Editing a helical minibinder against a Knr4/Smi1-like protein

The target is a Knr4/Smi1-like domain-containing protein from Vibrionaceae, and the sequence used here may be one domain of it.

Target sequence: MMRHIDFKNSTSFEPLTEEHLEEAEEFFDEFMDSVRFPPALIEQLKRNNGGEPVQRHFKTQTNEYPIRLFYNLSDNETIIAHESNGIFDKWHFLKNRFNNPLLVPIADTTIGDIIMLDYNGTPRDNPRVALWFHECDEKGEFSYPMEHIADNMEAFLELLTEDFTRS

Starting binder, 66 residues: GEAIRRFFAGAILRVRLFFSRLMRAAWRFFKKNGASKETREEVRSLLDRTSDAIVDRLEEIEEALL

Backbone model:
Amino acid sequence: MMRHIDFKNSTSFEPLTEEHLEEAEEFFDEFMDSVRFPPALIEQLKRNNGGEPVQRHFKTQTNEYPIRLFYNLSDNETIIAHESNGIFDKWHFLKNRFNNPLLVPIADTTIGDIIMLDYNGTPRDNPRVALWFHECDEKGEFSYPMEHIADNMEAFLELLTEDFTRS
Amino acid sequence: GEAIRRFFAGAILRVRLFFSRLMRAAWRFFKKNGASKETREEVRSLLDRTSDAIVDRLEEIEEALL
């Protein structure tokens, strides 16, 4: 049973359709060679195609972060401050910044770090979830690419809380 | 300096967003119309190079103004 995340809003004017999901997976399959979105992410996108989660806090080994938004799979989204919040656009912006072709951005934090599906060394439909630090990329240096968040999407969703974590 | 950086950051973001949407639309169009994977990749490469060239030029102009 997958964790249910509540949302305050949606960044898309329309729900995710099966046609758009199939198209999105076909697109990423062509670029990334046989990857699929994890079921927990698909179910969440179908309930709320991107948006601001109520359970927004997670921690890593080093810090605690609030999620700003989960990204949508939509061609018809609300644009805030001239910025897209779509998985496709974020992937497009970031794909040439990594020496790592197996990353898909799915959300960000309020300070601008990116939450990624990381398919390196994982089942093709069950990637790790990791945090990418935006400032390192802006300097053109890529010596500490990411920090681990969770072993998969379902585990990531189970980490999320409304309050600061207590551990 | 800060106003100039903010203006060019916004302009570059708008260029990147435009080309991101154009690349997906082109991919969709050519795939639906039976274009080969090689052709689709050529179109994507052209759009990426065009986007990069425009962004590079904007960065050059920004540097000249700073």

The site on the target combines acidic residues (E23, E26, E30, D75, E77, E83, D89) with aromatic ones (F27, F31, F88, W91, H92, F93), along with I79, H82, S84, K95 and N96. The binder faces it with two helices. All structures and binding effects here are computed, and none is measured. Each variant is made from and compared with the reference, which is the leading design at that point, beginning with the starting binder.

The first variant changes R to Y at position 40, in helix 2, where the arginine forms a salt bridge with target E30. Predicted affinity shows a loss. The tyrosine rests against target F31, but the bridge is gone, and binder R24 loses contact with target F27. The new aromatic contact apparently does not repay the lost charge pair.

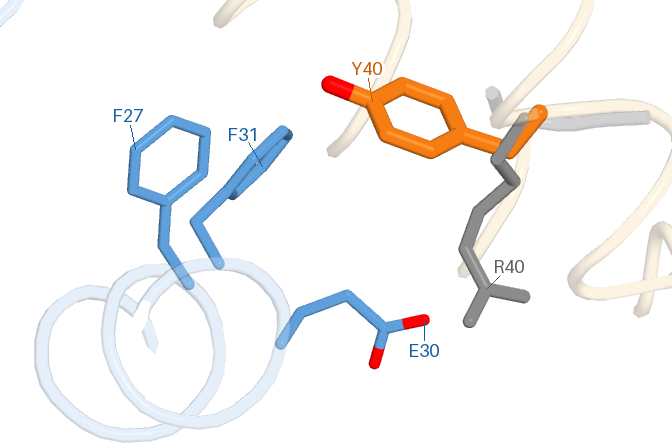
R to Y at position 40 beside target F27, E30 and F31, with the old side chain in gray, the new one in orange and target residues in blue. In every panel, a dashed line is a polar contact in that particular model; the text counts only contacts that most of the models share.

Next is W to N at position 27, in helix 1. The tryptophan lies across target E23, E26 and F27 and hydrogen bonds to E30. The edit is likely a setback for modelled binding. Of these partners, asparagine reaches only F27. Neighboring contacts shift, with binder K31 gaining a bridge to target E30 and binder R28 losing one to target D75. A small amide probably cannot replace the broad surface of the indole ring.

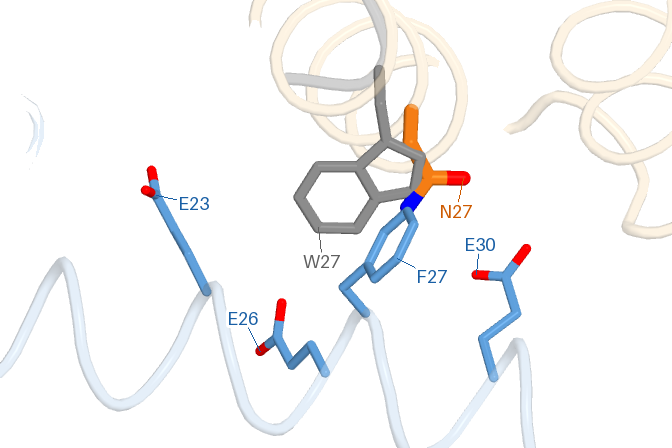
W to N at position 27, with target E23, E26, F27 and E30.

R to N at position 14, in helix 1, replaces an arginine that only grazes target H82. The call is that predicted binding is flat, and the reference stands. Asparagine makes no lasting contact, which suggests this position has little to lose.

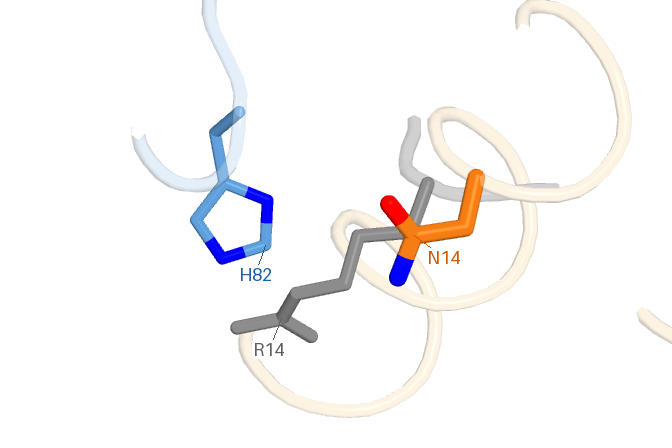
R to N at position 14, with target H82.

L to F at position 13, in helix 1, alters a leucine that sits against target F93. This variant gives a gain in predicted affinity and becomes the reference. Phenylalanine keeps F93 and also reaches target I79, H82 and E83. The larger ring seems to fill space that leucine leaves open.

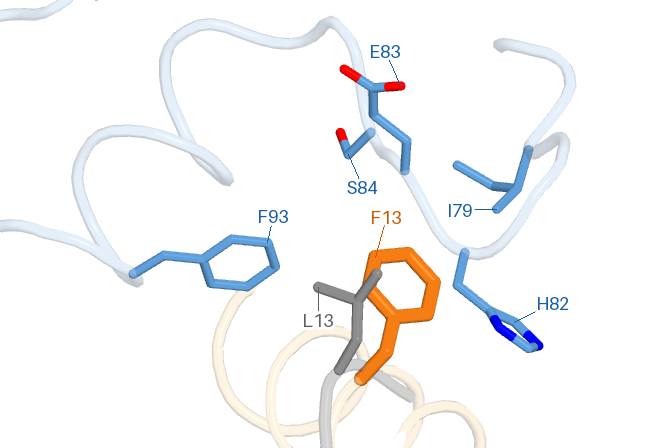
L to F at position 13, with target I79, H82, E83, S84 and F93.

S to Q at position 20 falls in the middle of helix 1, where serine hydrogen bonds to target D89 and nestles against D89 and H92. This is likely a large setback for computed binding. Glutamine retains those contacts and adds target F88, while binder M23 shifts from target H92 to F27. The contacts alone do not explain the drop, though the longer side chain may crowd a close fit.

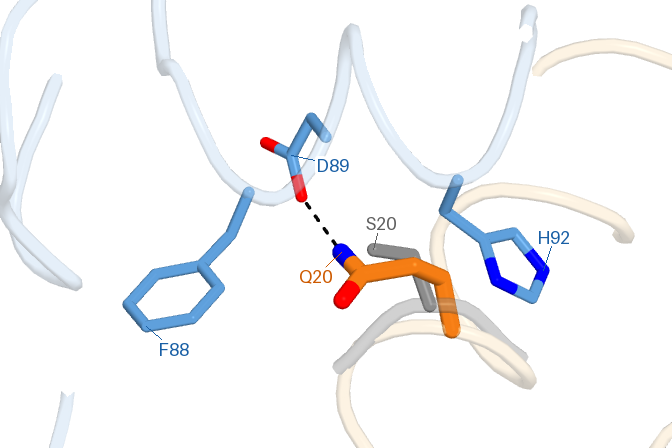
S to Q at position 20, with target F88, D89 and H92.

The next variant pairs W to K at position 27 with R to W at position 44, in helix 2. The original tryptophan covers target E23, E26, F27 and E30, with a hydrogen bond to E30, and the arginine leans on target F31. Here predicted binding is sharply down. Lysine holds only target E26, with a salt bridge, while the new tryptophan touches target F27 and F31. The edits cannot be separated, but the result agrees with the earlier cost of removing binder W27.

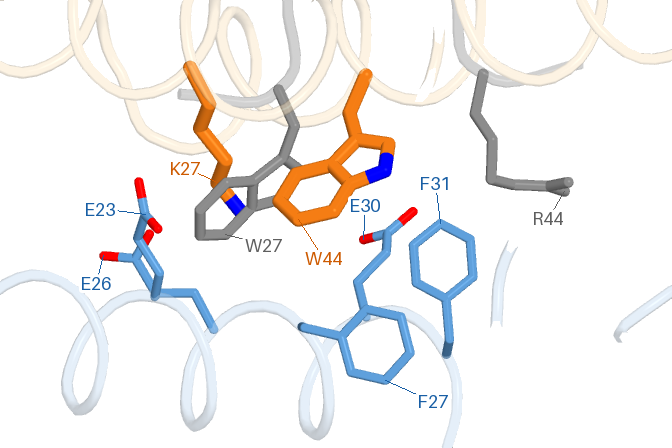
W to K at position 27 and R to W at position 44, with target E23, E26, F27, E30 and F31.

Another pair is M to L at position 23, in helix 1, and S to E at position 51, in helix 2. The methionine contacts target W91 and H92, and the serine has no persistent partner. The result is a gain in predicted affinity, and both edits enter the reference. Leucine only brushes target F31 and H92, whereas glutamate lies against H92 and hydrogen bonds to it. That new bond is a plausible contributor, but neither edit is tested alone.

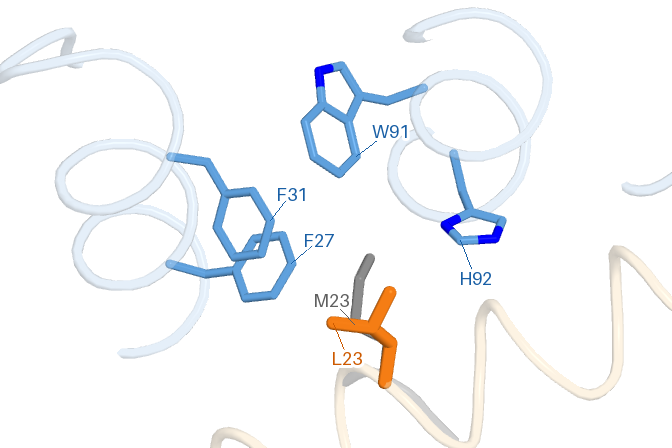
M to L at position 23, with target F27, F31, W91 and H92.

R to N at position 24, in helix 1, replaces an arginine that in the current reference lies along target F27 and F88 and forms salt bridges with D75 and D89. The edit is likely a setback for predicted binding. Asparagine keeps only F88, and binder W27 loses contact with target E23. Arginine probably suits this spot because its long stem covers the rings while its charged tip reaches the acids.

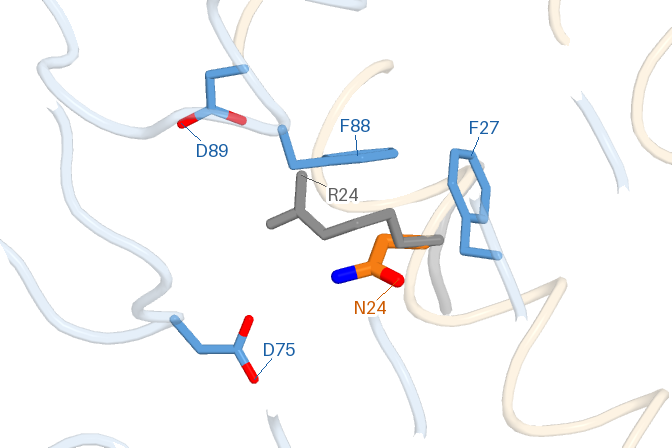
R to N at position 24, with target F27, D75, F88 and D89.

S to L at position 20 comes with D to E at position 52, in helix 2. The serine has its hydrogen bond to target D89 and its contact with H92, and the aspartate just skims target N96. The call for the pair is that modelled binding is far down. Leucine touches target F88, D89 and H92 but cannot make the hydrogen bond. Glutamate bonds to N96, while binder D48 loses its bridge to target K95. Given the glutamine result, position 20 is the likelier cause, although this variant does not isolate it.

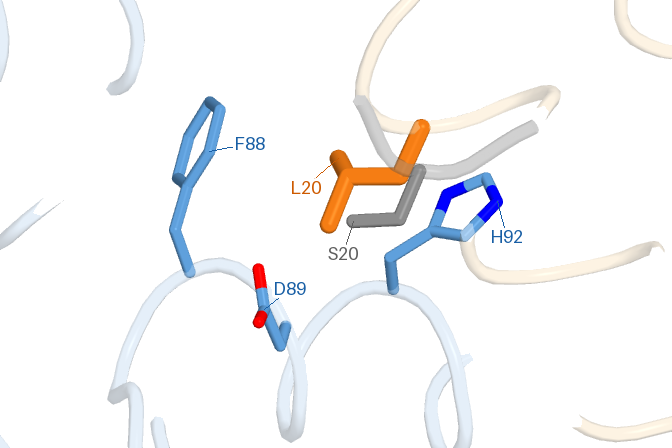
S to L at position 20, with target F88, D89 and H92.

R to V at position 44 replaces the arginine resting on target F31. Predicted affinity is at parity, and the edit is not kept. Valine also touches F31, so the arginine's charge appears dispensable here.

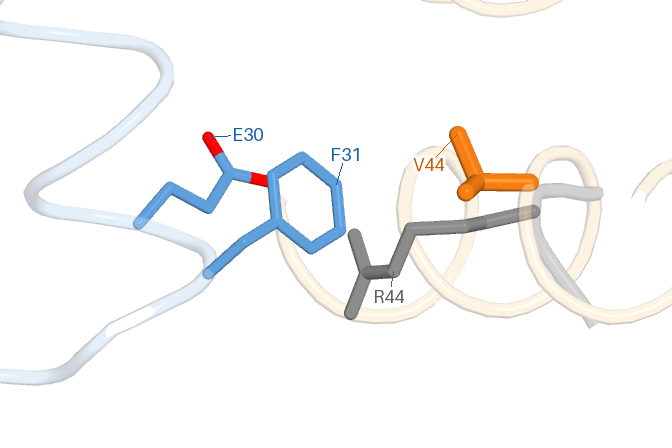
R to V at position 44, with target E30 and F31.

R to Y at position 44 starts from the same arginine and its F31 contact. It is likely an improvement in computed binding, and this variant becomes the reference. Tyrosine lies against target E30 and F31 and hydrogen bonds to E30. Binder R40 also settles against that glutamate, while binder W27 gives up its hydrogen bond to it. A ring with a hydroxyl seems well matched to a phenylalanine beside an acid, offering a polar bond that valine cannot.

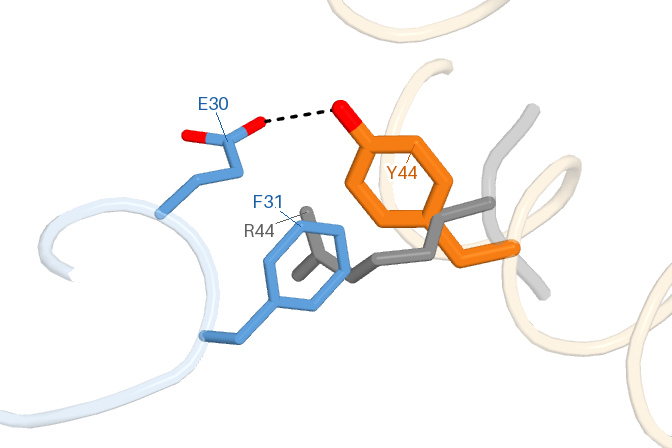
R to Y at position 44, with target E30 and F31.

S to Y at position 20 again replaces the serine that sits against target D89 and H92 and bonds to D89. Predicted binding is down. Tyrosine contacts target F88, D89 and H92 without the hydrogen bond. Binder R24 and K31 gain bridges to target E23, but binder L17 and R21 lose target D89, and binder F13 loses target I79. The bulk plausibly shifts how helix 1 sits.

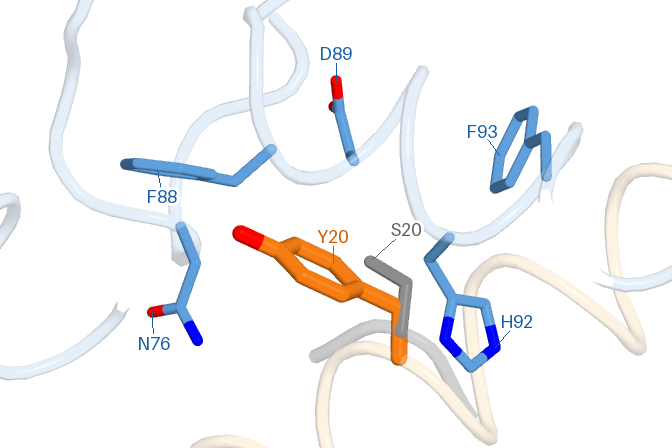
S to Y at position 20, with target N76, F88, D89, H92 and F93.

D to Y at position 52 changes the aspartate that hardly reaches target N96. The variant comes out at parity in predicted affinity, leaving the reference unchanged. Tyrosine rests on N96 and hydrogen bonds to it, but this contact, perhaps too exposed to water, seems to add little.

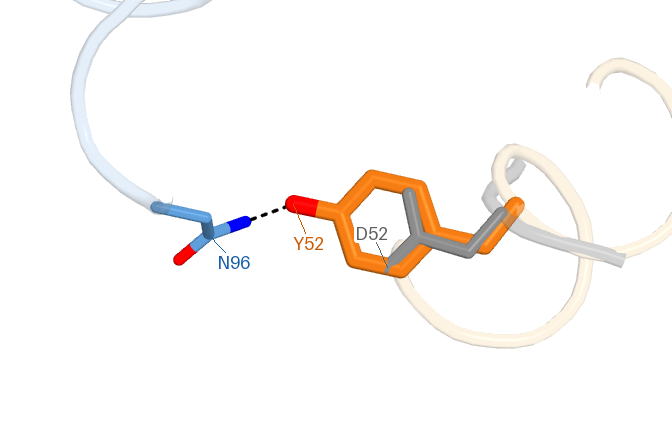
D to Y at position 52, with target N96.

R to T at position 24 replaces the arginine spanning target F27, F88, D75 and D89. This is likely a setback for modelled binding. Threonine makes only a faint contact with F27. Like asparagine, it lacks both the reach and the charge, which probably accounts for the loss.

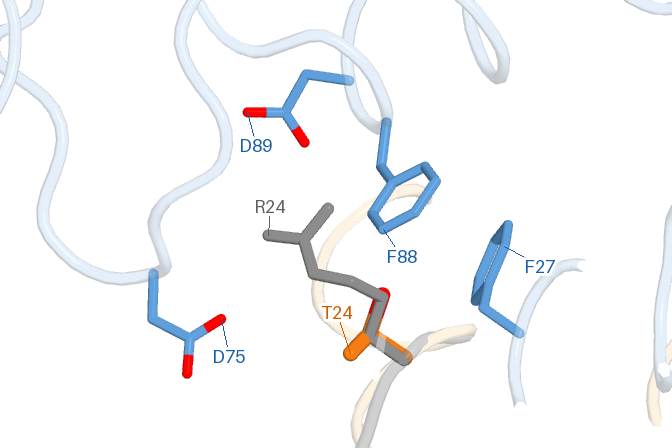
R to T at position 24, with target F27, D75, F88 and D89.

S to N at position 20 puts an amide in place of the serine bonded to target D89 and touching H92. The call is that predicted binding is steeply down. Asparagine keeps both the hydrogen bond and the H92 contact, so that bond is evidently not enough. Every replacement tried here is larger than serine, which suggests tight space. Size does not explain everything, however, since tyrosine fares less badly than the amides.

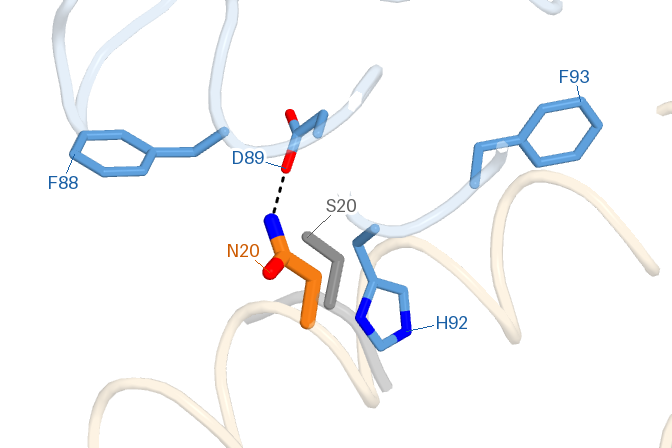
S to N at position 20, with target F88, D89, H92 and F93.

E to Q at position 51 removes the charge from the glutamate that lies against target H92 and bonds to it. Predicted affinity is at parity, so the reference keeps glutamate. Glutamine preserves the hydrogen bond with less surface contact, suggesting that this pairing does not need a negative charge.

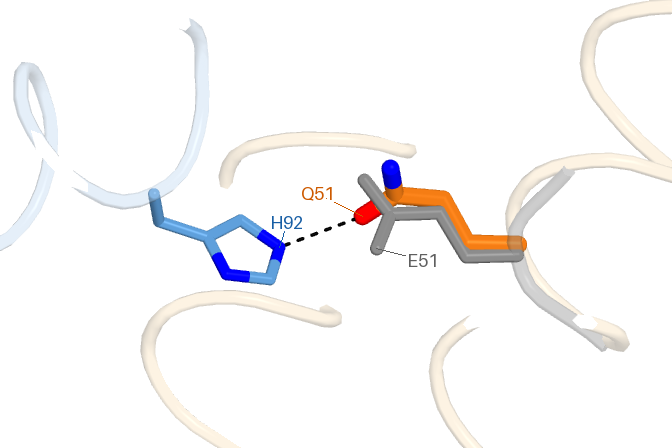
E to Q at position 51, with target H92.

L to E at position 23 replaces a leucine that in the current reference sits against target F31. The edit is likely a setback for computed binding. The glutamate keeps F31, hydrogen bonds to target H92 and forms a bridge with K95, while binder F13 loses target I79. The cost of stripping water from a charge among aromatic rings may outweigh the new polar contacts.

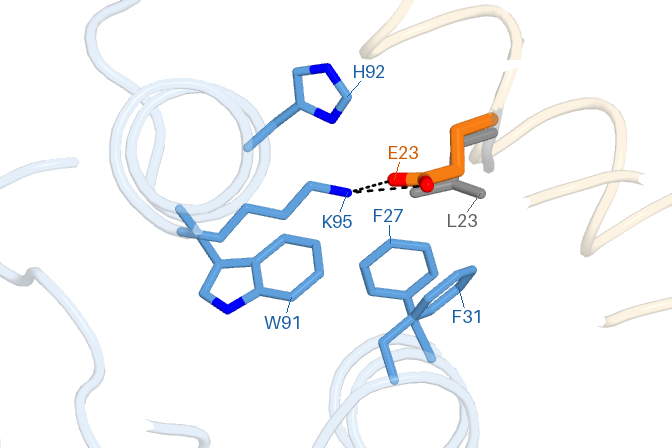
L to E at position 23, with target F27, F31, W91, H92 and K95.

K to R at position 31, in helix 1, changes a lysine that forms a salt bridge with target E26. Predicted binding is flat, and lysine stays. Arginine bridges both target E23 and E26, but an extra charge pair at the edge of the site appears to be worth little.

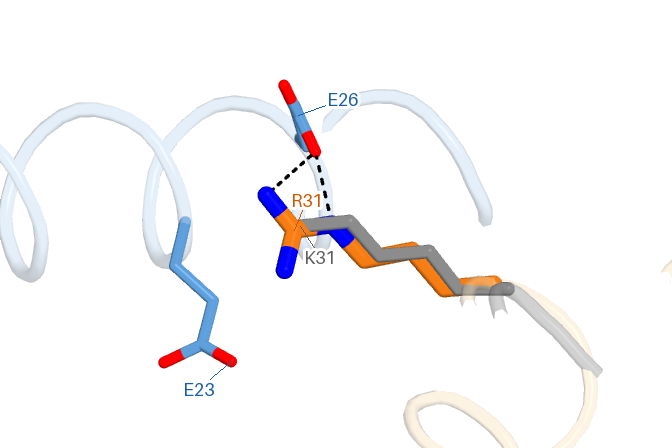
K to R at position 31, with target E23 and E26.

R to V at position 21 is combined with L to P at position 23, both in helix 1. The arginine forms a bridge with target D89, and the leucine touches target F31. This variant gives a large loss in predicted affinity. Valine contacts target N76, I79 and I80, with a backbone hydrogen bond to N76, and proline meets target F27 and H92. Binder R21 and R24 no longer supply bridges to target D89, and binder F13 loses target I79 and H82. Proline may distort the helix, and the lost charge may also matter, but their effects cannot be separated.

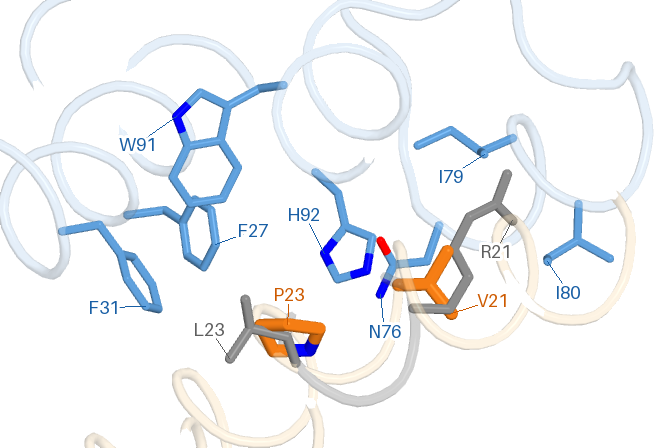
R to V at position 21 and L to P at position 23, with target F27, F31, N76, I79, I80, W91 and H92.

The best design overall is the last reference, carrying L to F at position 13, M to L at position 23, R to Y at position 44 and S to E at position 51. It is predicted to bind far better than the start, and its interface is modelled with confidence.

Final binder: GEAIRRFFAGAIFRVRLFFSRLLRAAWRFFKKNGASKETREEVYSLLDRTEDAIVDRLEEIEEALL

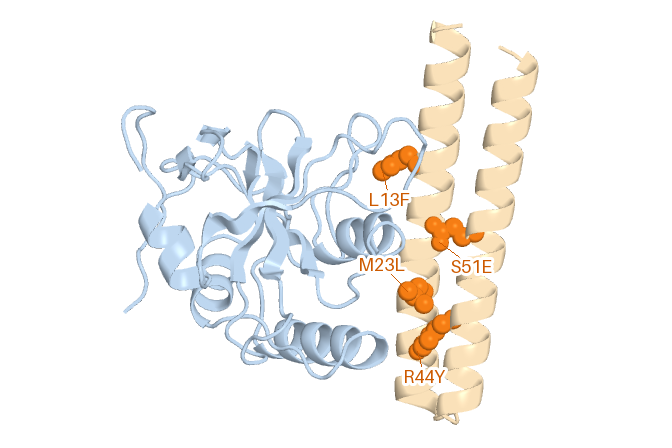
The final complex, with the target in pale blue, the binder in pale orange and the side chains that differ from the start as orange spheres.

Against this target, the predictions favor a first helix with phenylalanine at position 13, between target I79, H82 and F93, and a small serine at position 20, against target D89 and H92. They favor a long, positive arginine at position 24, spanning the target's aromatic and acidic residues, and a broad tryptophan at position 27, over target F27 and the nearby glutamates. Position 23 does better with nonpolar leucine than with glutamate. Binder R21 also bridges to target D89, though it is never edited alone.

On the second helix, the predictions favor arginine at position 40 to pair with target E30, and tyrosine at position 44 to engage both E30 and F31. Glutamate and glutamine serve about equally at position 51 as partners for target H92. Positions 14, 31 and 52 are indifferent to the single edits tried. The changes to avoid, on these predictions, are enlarging position 20, shortening position 24, giving up the ring at position 27 or the charge at position 40, and placing an acid, or probably a proline, at position 23.